Interviewer: What is the starting design, and how does it sit on its target?

The target, a dinitrogenase iron-molybdenum cofactor biosynthesis domain-containing protein from Methanocella (possibly just one domain), is: MTRLAAPVSSPEGPGSTVSDHFAMSEDFAILEAEGDRIVSIEFAHNEKADDTKAAEFIADKGVEVVLAGRIGSCMTRIFHERGIKIFCGAEGTVEEAFKQYVAGRLMEVSPNPYQL

The starting minibinder is: SEKLRKALEKVFDNEDFYKAIRSLFKDEKAFKKAKKFYVVTSANLYALSDKELRRIGRKMVKFLNFLIEKVKDKKLKKEVKKLLKLVKEALNN

Structure prediction before any mutation:
Amino acid sequence: MTRLAAPVSSPEGPGSTVSDHFAMSEDFAILEAEGDRIVSIEFAHNEKADDTKAAEFIADKGVEVVLAGRIGSCMTRIFHERGIKIFCGAEGTVEEAFKQYVAGRLMEVSPNPYQL
Amino acid sequence: SEKLRKALEKVFDNEDFYKAIRSLFKDEKAFKKAKKFYVVTSANLYALSDKELRRIGRKMVKFLNFLIEKVKDKKLKKEVKKLLKLVKEALNN
């Protein structure tokens, strides 16, 4: 079972649209998945004041993977410090983004910030 | 070095950059190489020394040239060329 998070424009179930920029979202889909299947989707709301608090809020949900369109370096640093993998380039609905992730169509952000 | 950092941030914030990469999806070899370039160039820019930042900048130039060569969509190719110019100008300053 893998727990994933994705920012959404509004919490409308599997058809919720992934937000273009992670930092601008107050709503997040939390997915539980088995291999290539979504087992459940729940939504979390955070009235965030800044990127650090938003990233910590998501990390505290125990997610292993974050799916995003784009993500800033502040949130990237926090997720990586917590052992969370980041995949960018997601588009469309949460369900579509998950399929993109499973199919290897997303781009993984460098897991080591000092990898040169 | 501040100009280079900002230029690289603009690349990673640019929607057409991501569209260009995704457009290579059906070319398995090209897409695999694009993902490899992305991993290498997506280092945490805020933690990098000027020397490390310049190294990333040069790798980004190679990445953008690769995209220009492989992307077929004329509009996407044009937008990627603008990003290339931006990064090259920042490297020369």

Designer: Binder helices 2 and 3 lie against the target's loops, chiefly around G89 and from G104 to S110, while helix 1 reaches target R70. All structures and binding effects here are computed, not measured.

Interviewer: Take the binder edits D13E, F25V, V39N and N44Y. What do the old residues touch?

Designer: On the target, D13 pairs with R70, F25 rests on R105, V39 meets E108, and N44 grazes S73, R77 and P113. The candidate scores far below the parent, the best design so far. Y44 gains a hydrogen bond to target H80, but E13 loses the salt bridge, and binder R22 loses its bond to target G89. Those losses may outweigh the gain.

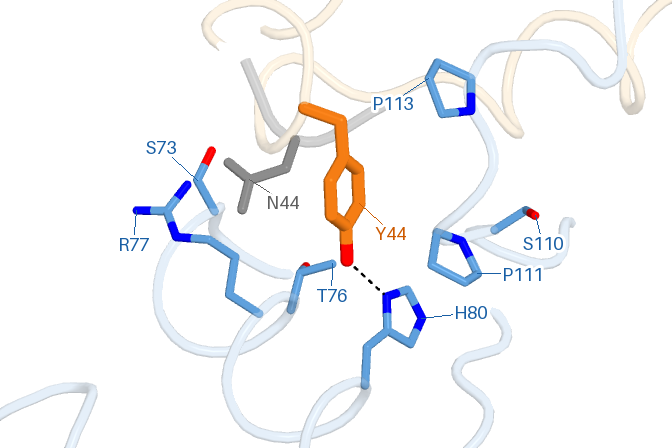
N44Y near target H80, P111 and P113, with the old side chain gray, the new one orange and target residues blue. In every panel, a dashed line is a polar contact in that particular model; the text goes by what most predictions agree on, which may be fewer bonds.

Interviewer: What about K26E with L48E?

Designer: Both are in loops: K26 has no steady partner, and L48 brushes target P113. Computed binding goes up, making this the parent. The glutamates make only faint contact, but the pose shifts: binder L45 meets target T76 and R77, and binder Y46 hydrogen-bonds to target H80. That reseating may explain the gain.

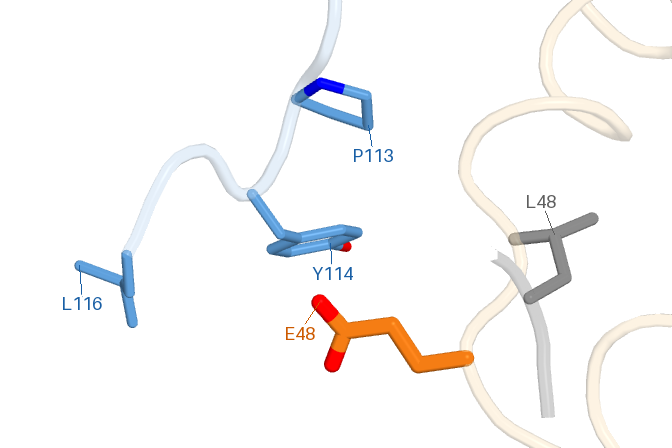
L48E near target P113, Y114 and L116.

Interviewer: And I21R with R22P, in helix 2?

Designer: I21 lies against target M107, while R22 bonds to the target's G89 backbone and pairs with E91. The pair is expected to hurt badly, and no reliable pose emerges. Proline probably disrupts the helix as well as removing those bonds, and arginine replaces a nonpolar contact with a charge.

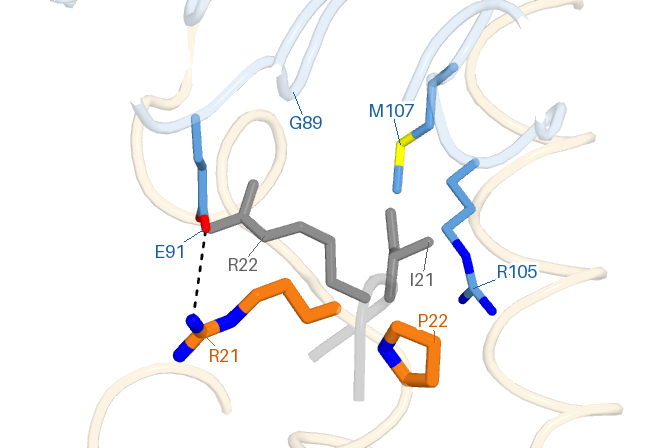
R22P and I21R near target G89, E91 and M107.

Interviewer: Suppose the only edit is F25R.

Designer: F25, also in helix 2, leans on target R105. This candidate scores above the parent and replaces it. Arginine still lies along R105, and adds a salt bridge to target E91 and hydrogen bonds to the G89 and R105 backbones. These apparently outweigh having two positive charges close together.

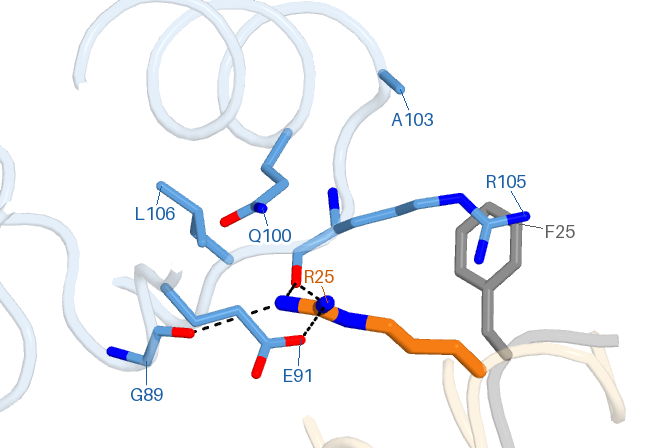
F25R among target G89, E91 and R105.

Interviewer: How do D13E, Y18M, I21L and F31I fare together?

Designer: D13 now binds target H21 as well as R70. Y18, I21 and F31 surround target M107, with Y18 also touching R70 and F31 touching R105. Computed binding goes down sharply, with no dependable placement. Chemically mild swaps may still spoil a close fit, though no single edit can be blamed.

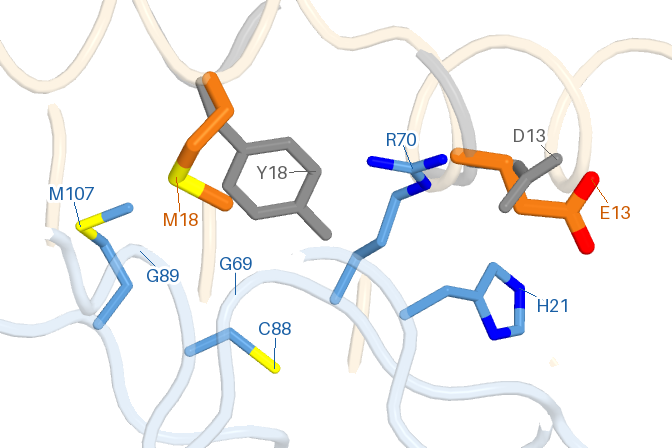
Y18M and D13E laid onto the parent's pose, near target H21, R70 and M107.

Interviewer: What of F12L and D13N, in helix 1?

Designer: F12 only skims target R70, whereas D13 forms a salt bridge with it. The candidate scores well below the parent, and its pose is uncertain. Asparagine keeps aspartate's size without its charge, so the missing bridge is a plausible cause, although F12L may contribute.

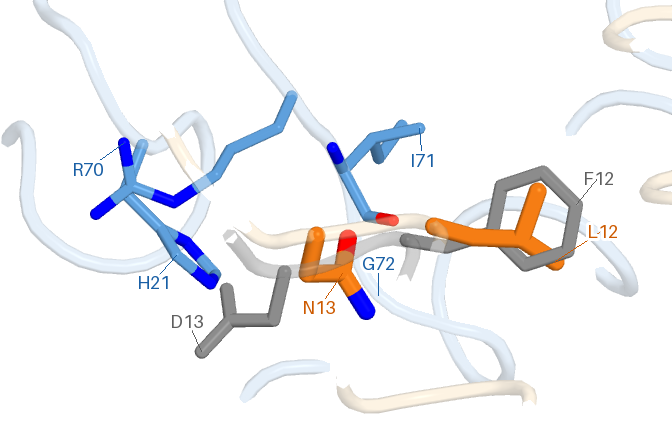
D13N and F12L laid onto the parent's pose, near target H21 and R70.

Interviewer: Consider R22F with E52Q.

Designer: R22 holds target G89 and E91; E52, in helix 4, hardly reaches target Y114. These edits are expected to hurt greatly. F22 settles against target G89 and M107, and Q52 against Y114, but R22's polar bonds vanish, as do binder D13's hydrogen bonds. Added packing seems a poor substitute.

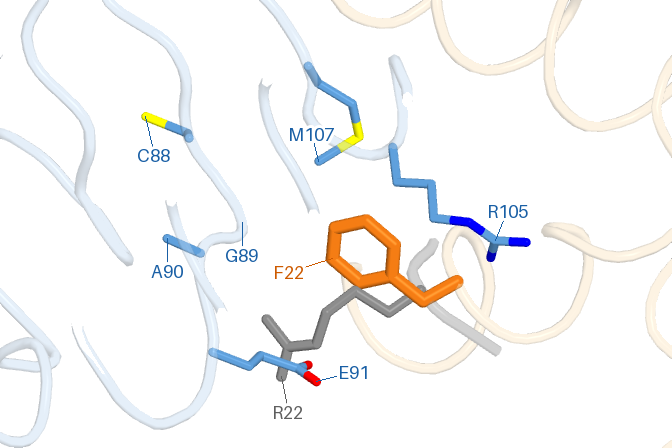
R22F near target G89, E91 and M107.

Interviewer: What happens with E15K, E26F, F31M and Y46F?

Designer: E15 sits near the like-charged target D20, E26 pairs with target R105, and F31 covers R105 and M107. Y46 bonds to target H80 and lies along P111 to P113. Computed binding goes down steeply, and the binder finds no convincing position. Any charge relief from K15 may be swamped by losing a salt bridge, a ring and a hydroxyl.

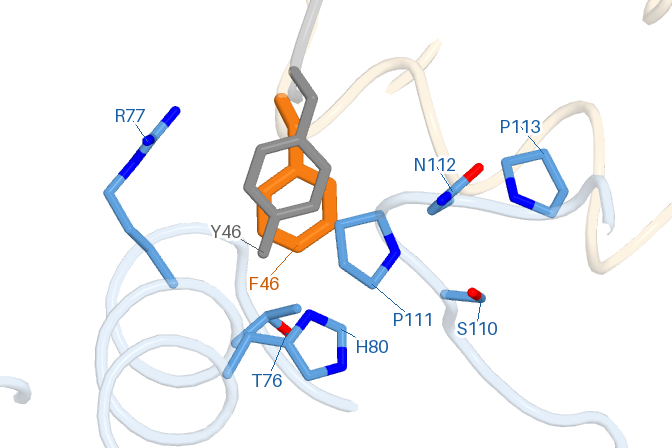
Y46F near target H80, P111 and P113.

Interviewer: And F31N with S42V, in helix 3?

Designer: F31 covers target R105 and M107, while S42 touches target V109 and hydrogen-bonds to the S110 backbone. This scores far below the parent, without a trustworthy pose. Asparagine offers little nonpolar surface and valine has no hydroxyl, so either could be responsible.

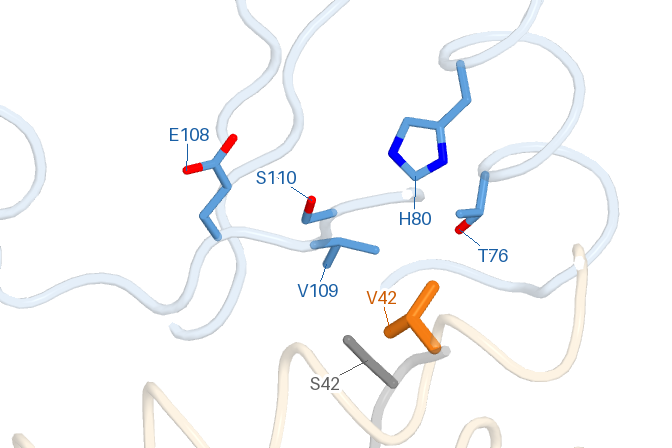
S42V near target V109 and S110.

Interviewer: What does R25P do alone?

Designer: R25 links target G89, E91 and R105. Proline is expected to hurt severely. It keeps no steady target contact, and binder F31 loses target M107. Besides erasing arginine's bonds, it probably distorts helix 2.

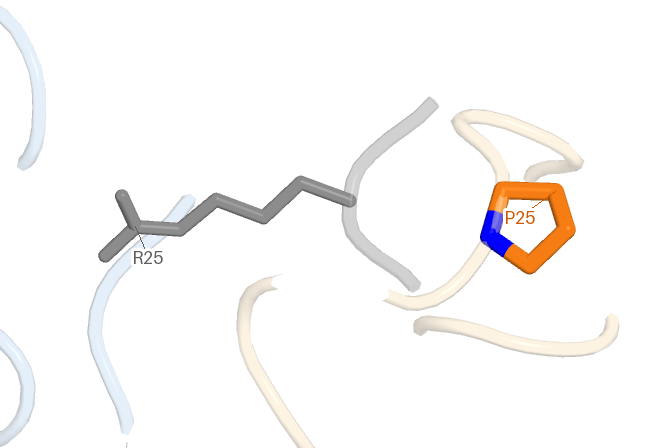
R25P, with the old binder laid onto the new pose and no target residue near enough to draw.

Interviewer: How about A43Y?

Designer: A43, in helix 3, just brushes target S110. Computed binding goes down. The tyrosine reaches target P113, but binder Y46 loses that same contact, suggesting that the new ring displaces a useful neighbor.

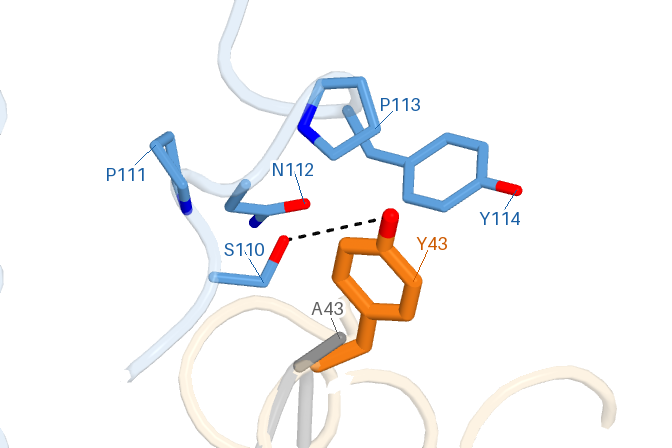
A43Y near target S110 and P113.

Interviewer: Take E26L, V39F, E48R and R55E together.

Designer: E26 pairs with target R105, V39 now touches target S110, and neither E48 nor R55 has a steady partner. The set is expected to help, and becomes the parent. F39 spreads across target E108 to P111, and binder Y46 gains target Y114. R48 only grazes Y114, while L26 and E55 make no lasting contact. The broader ring at 39 is a likely contributor, but its effect isn't isolated.

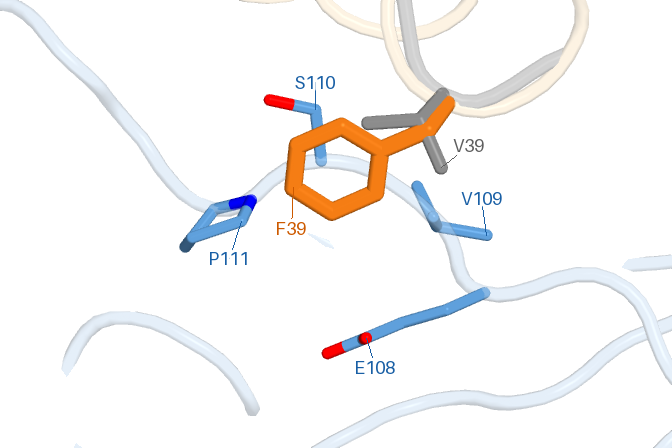
V39F beside target E108, V109, S110 and P111.

Interviewer: What about Y38V, F39T, Y46I and R48K?

Designer: The aromatic residues, all in helix 3, together cover the target from M107 to Y114, and R48 skims Y114. The candidate scores far below the parent, with no credible pose. Smaller, branched side chains probably cannot cover that stretch, and they favor a helix less.

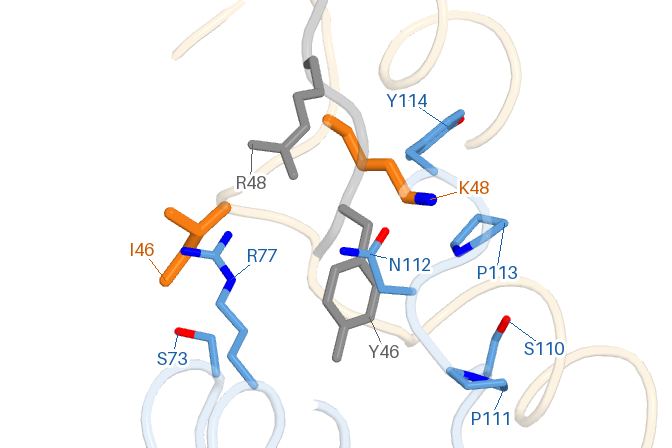
Y46I and R48K laid onto the parent's pose, near target R77, P113 and Y114.

Interviewer: And R25F in this parent?

Designer: R25 pairs with target E91 and bonds to the R105 backbone. Computed binding goes down. Phenylalanine still rests on R105 but makes neither bond, supporting the idea that this position benefits from polar links beyond simple packing.

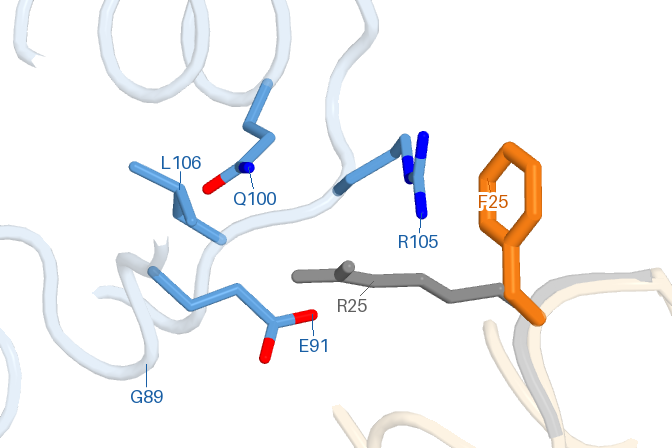
R25F near target E91 and R105.

Interviewer: How does K35R with Y46F compare?

Designer: K35, in helix 3, hydrogen-bonds to the target's G104 backbone. Y46 bonds to target H80 and touches R77 and P111 to Y114. The pair is expected to hurt considerably, and the placement becomes unreliable. Losing the hydroxyl could matter, as could arginine's bulkier tip.

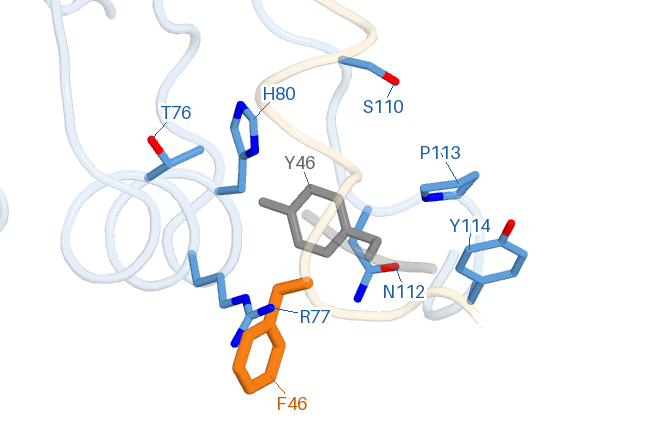
Y46F laid onto the parent's pose, near target R77, H80 and P113.

Interviewer: Consider D13T with E52W.

Designer: D13 holds target H21 and R70, and E52 lies against target Y114. This scores far below the parent, with no settled pose. Threonine cannot form the salt bridge, and tryptophan may crowd its surroundings.

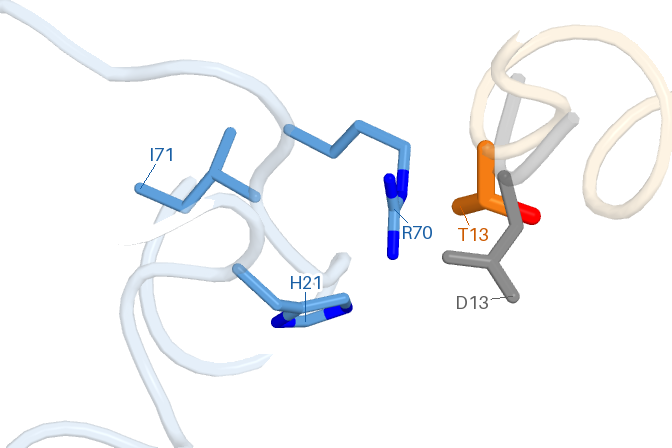
D13T laid onto the parent's pose, near target H21 and R70.

Interviewer: What about K35E by itself?

Designer: K35 donates a hydrogen bond to the backbone of target G104. Computed binding goes down sharply, leaving the pose in doubt. Glutamate cannot donate that bond, and its charge may be repelled by nearby target E108.

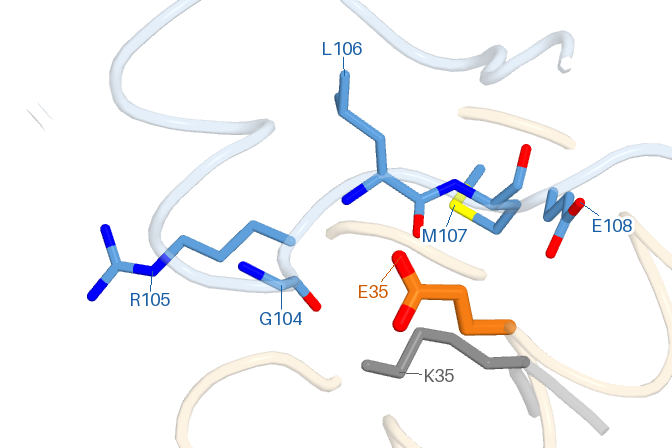
K35E laid onto the parent's pose, near target G104 and E108.

Interviewer: And L45Y with Y46R?

Designer: L45 meets the target helix at S73, T76 and R77, while Y46 spans H80 and the loop around P113. The candidate scores below the parent. Y45 takes over the H80 bond, and R46 bonds to the target's P111 backbone, but position 46 loses R77, N112 and Y114. That narrower coverage may be the cost.

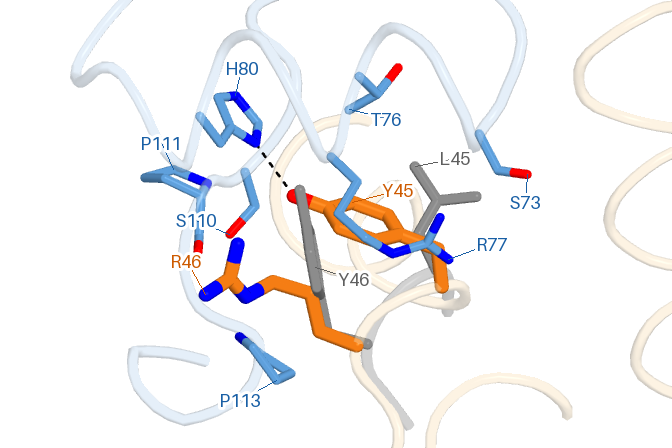
Y46R and L45Y near target T76, H80 and P111.

Interviewer: What does S42D do?

Designer: S42 sits against target V109 and bonds to the S110 backbone. Aspartate is expected to hurt a great deal, and no reliable pose is found. A larger, charged group probably fits poorly where a small hydroxyl meets the backbone.

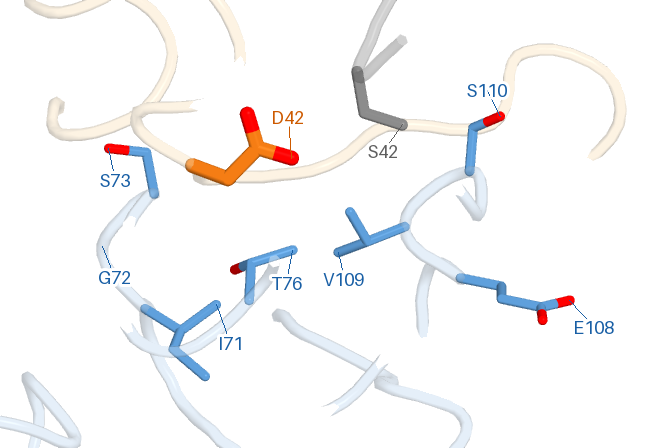
S42D laid onto the parent's pose, near target V109 and S110.

Interviewer: Which design comes out best overall?

Designer: The candidate that adds E26L, V39F, E48R and R55E. It scores far above the start, with a confidently predicted interface, and its net edits are F25R, K26L, V39F, L48R and R55E.

Its sequence is: SEKLRKALEKVFDNEDFYKAIRSLRLDEKAFKKAKKFYFVTSANLYARSDKELREIGRKMVKFLNFLIEKVKDKKLKKEVKKLLKLVKEALNN

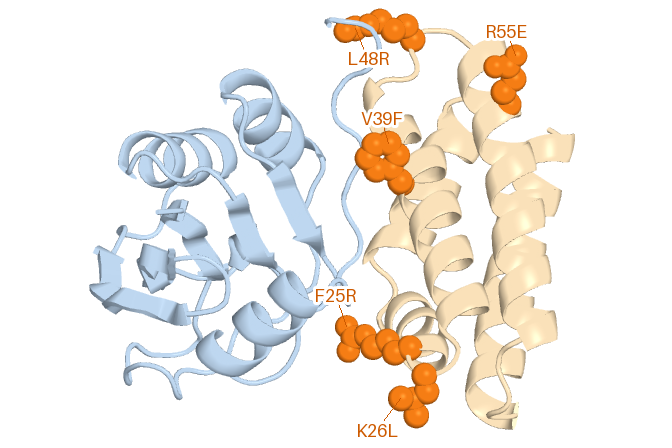
The final complex, with the target pale blue, the binder pale orange and side chains that differ from the start as orange spheres.

Interviewer: So what does this target want from a binder?

Designer: The predictions favor polar anchors around a broad, largely aromatic surface. Single edits give the clearest support to binder R25 beside target E91 and R105, K35 at the G104 backbone, a small hydroxyl at 42 against S110, and a small residue at 43.

Grouped edits suggest, less firmly, keeping binder D13 for target H21 and R70, and R22 for G89 and E91. They also favor binder Y18, I21, F31 and Y38 around target M107, F39 along E108 to P111, L45 against T76, and Y46 bridging H80 and the P111 to Y114 loop.

The predictions argue against proline in helix 2, acidic residues at 35 or 42, shrinking the aromatic side chains, and trading polar anchors for packing alone.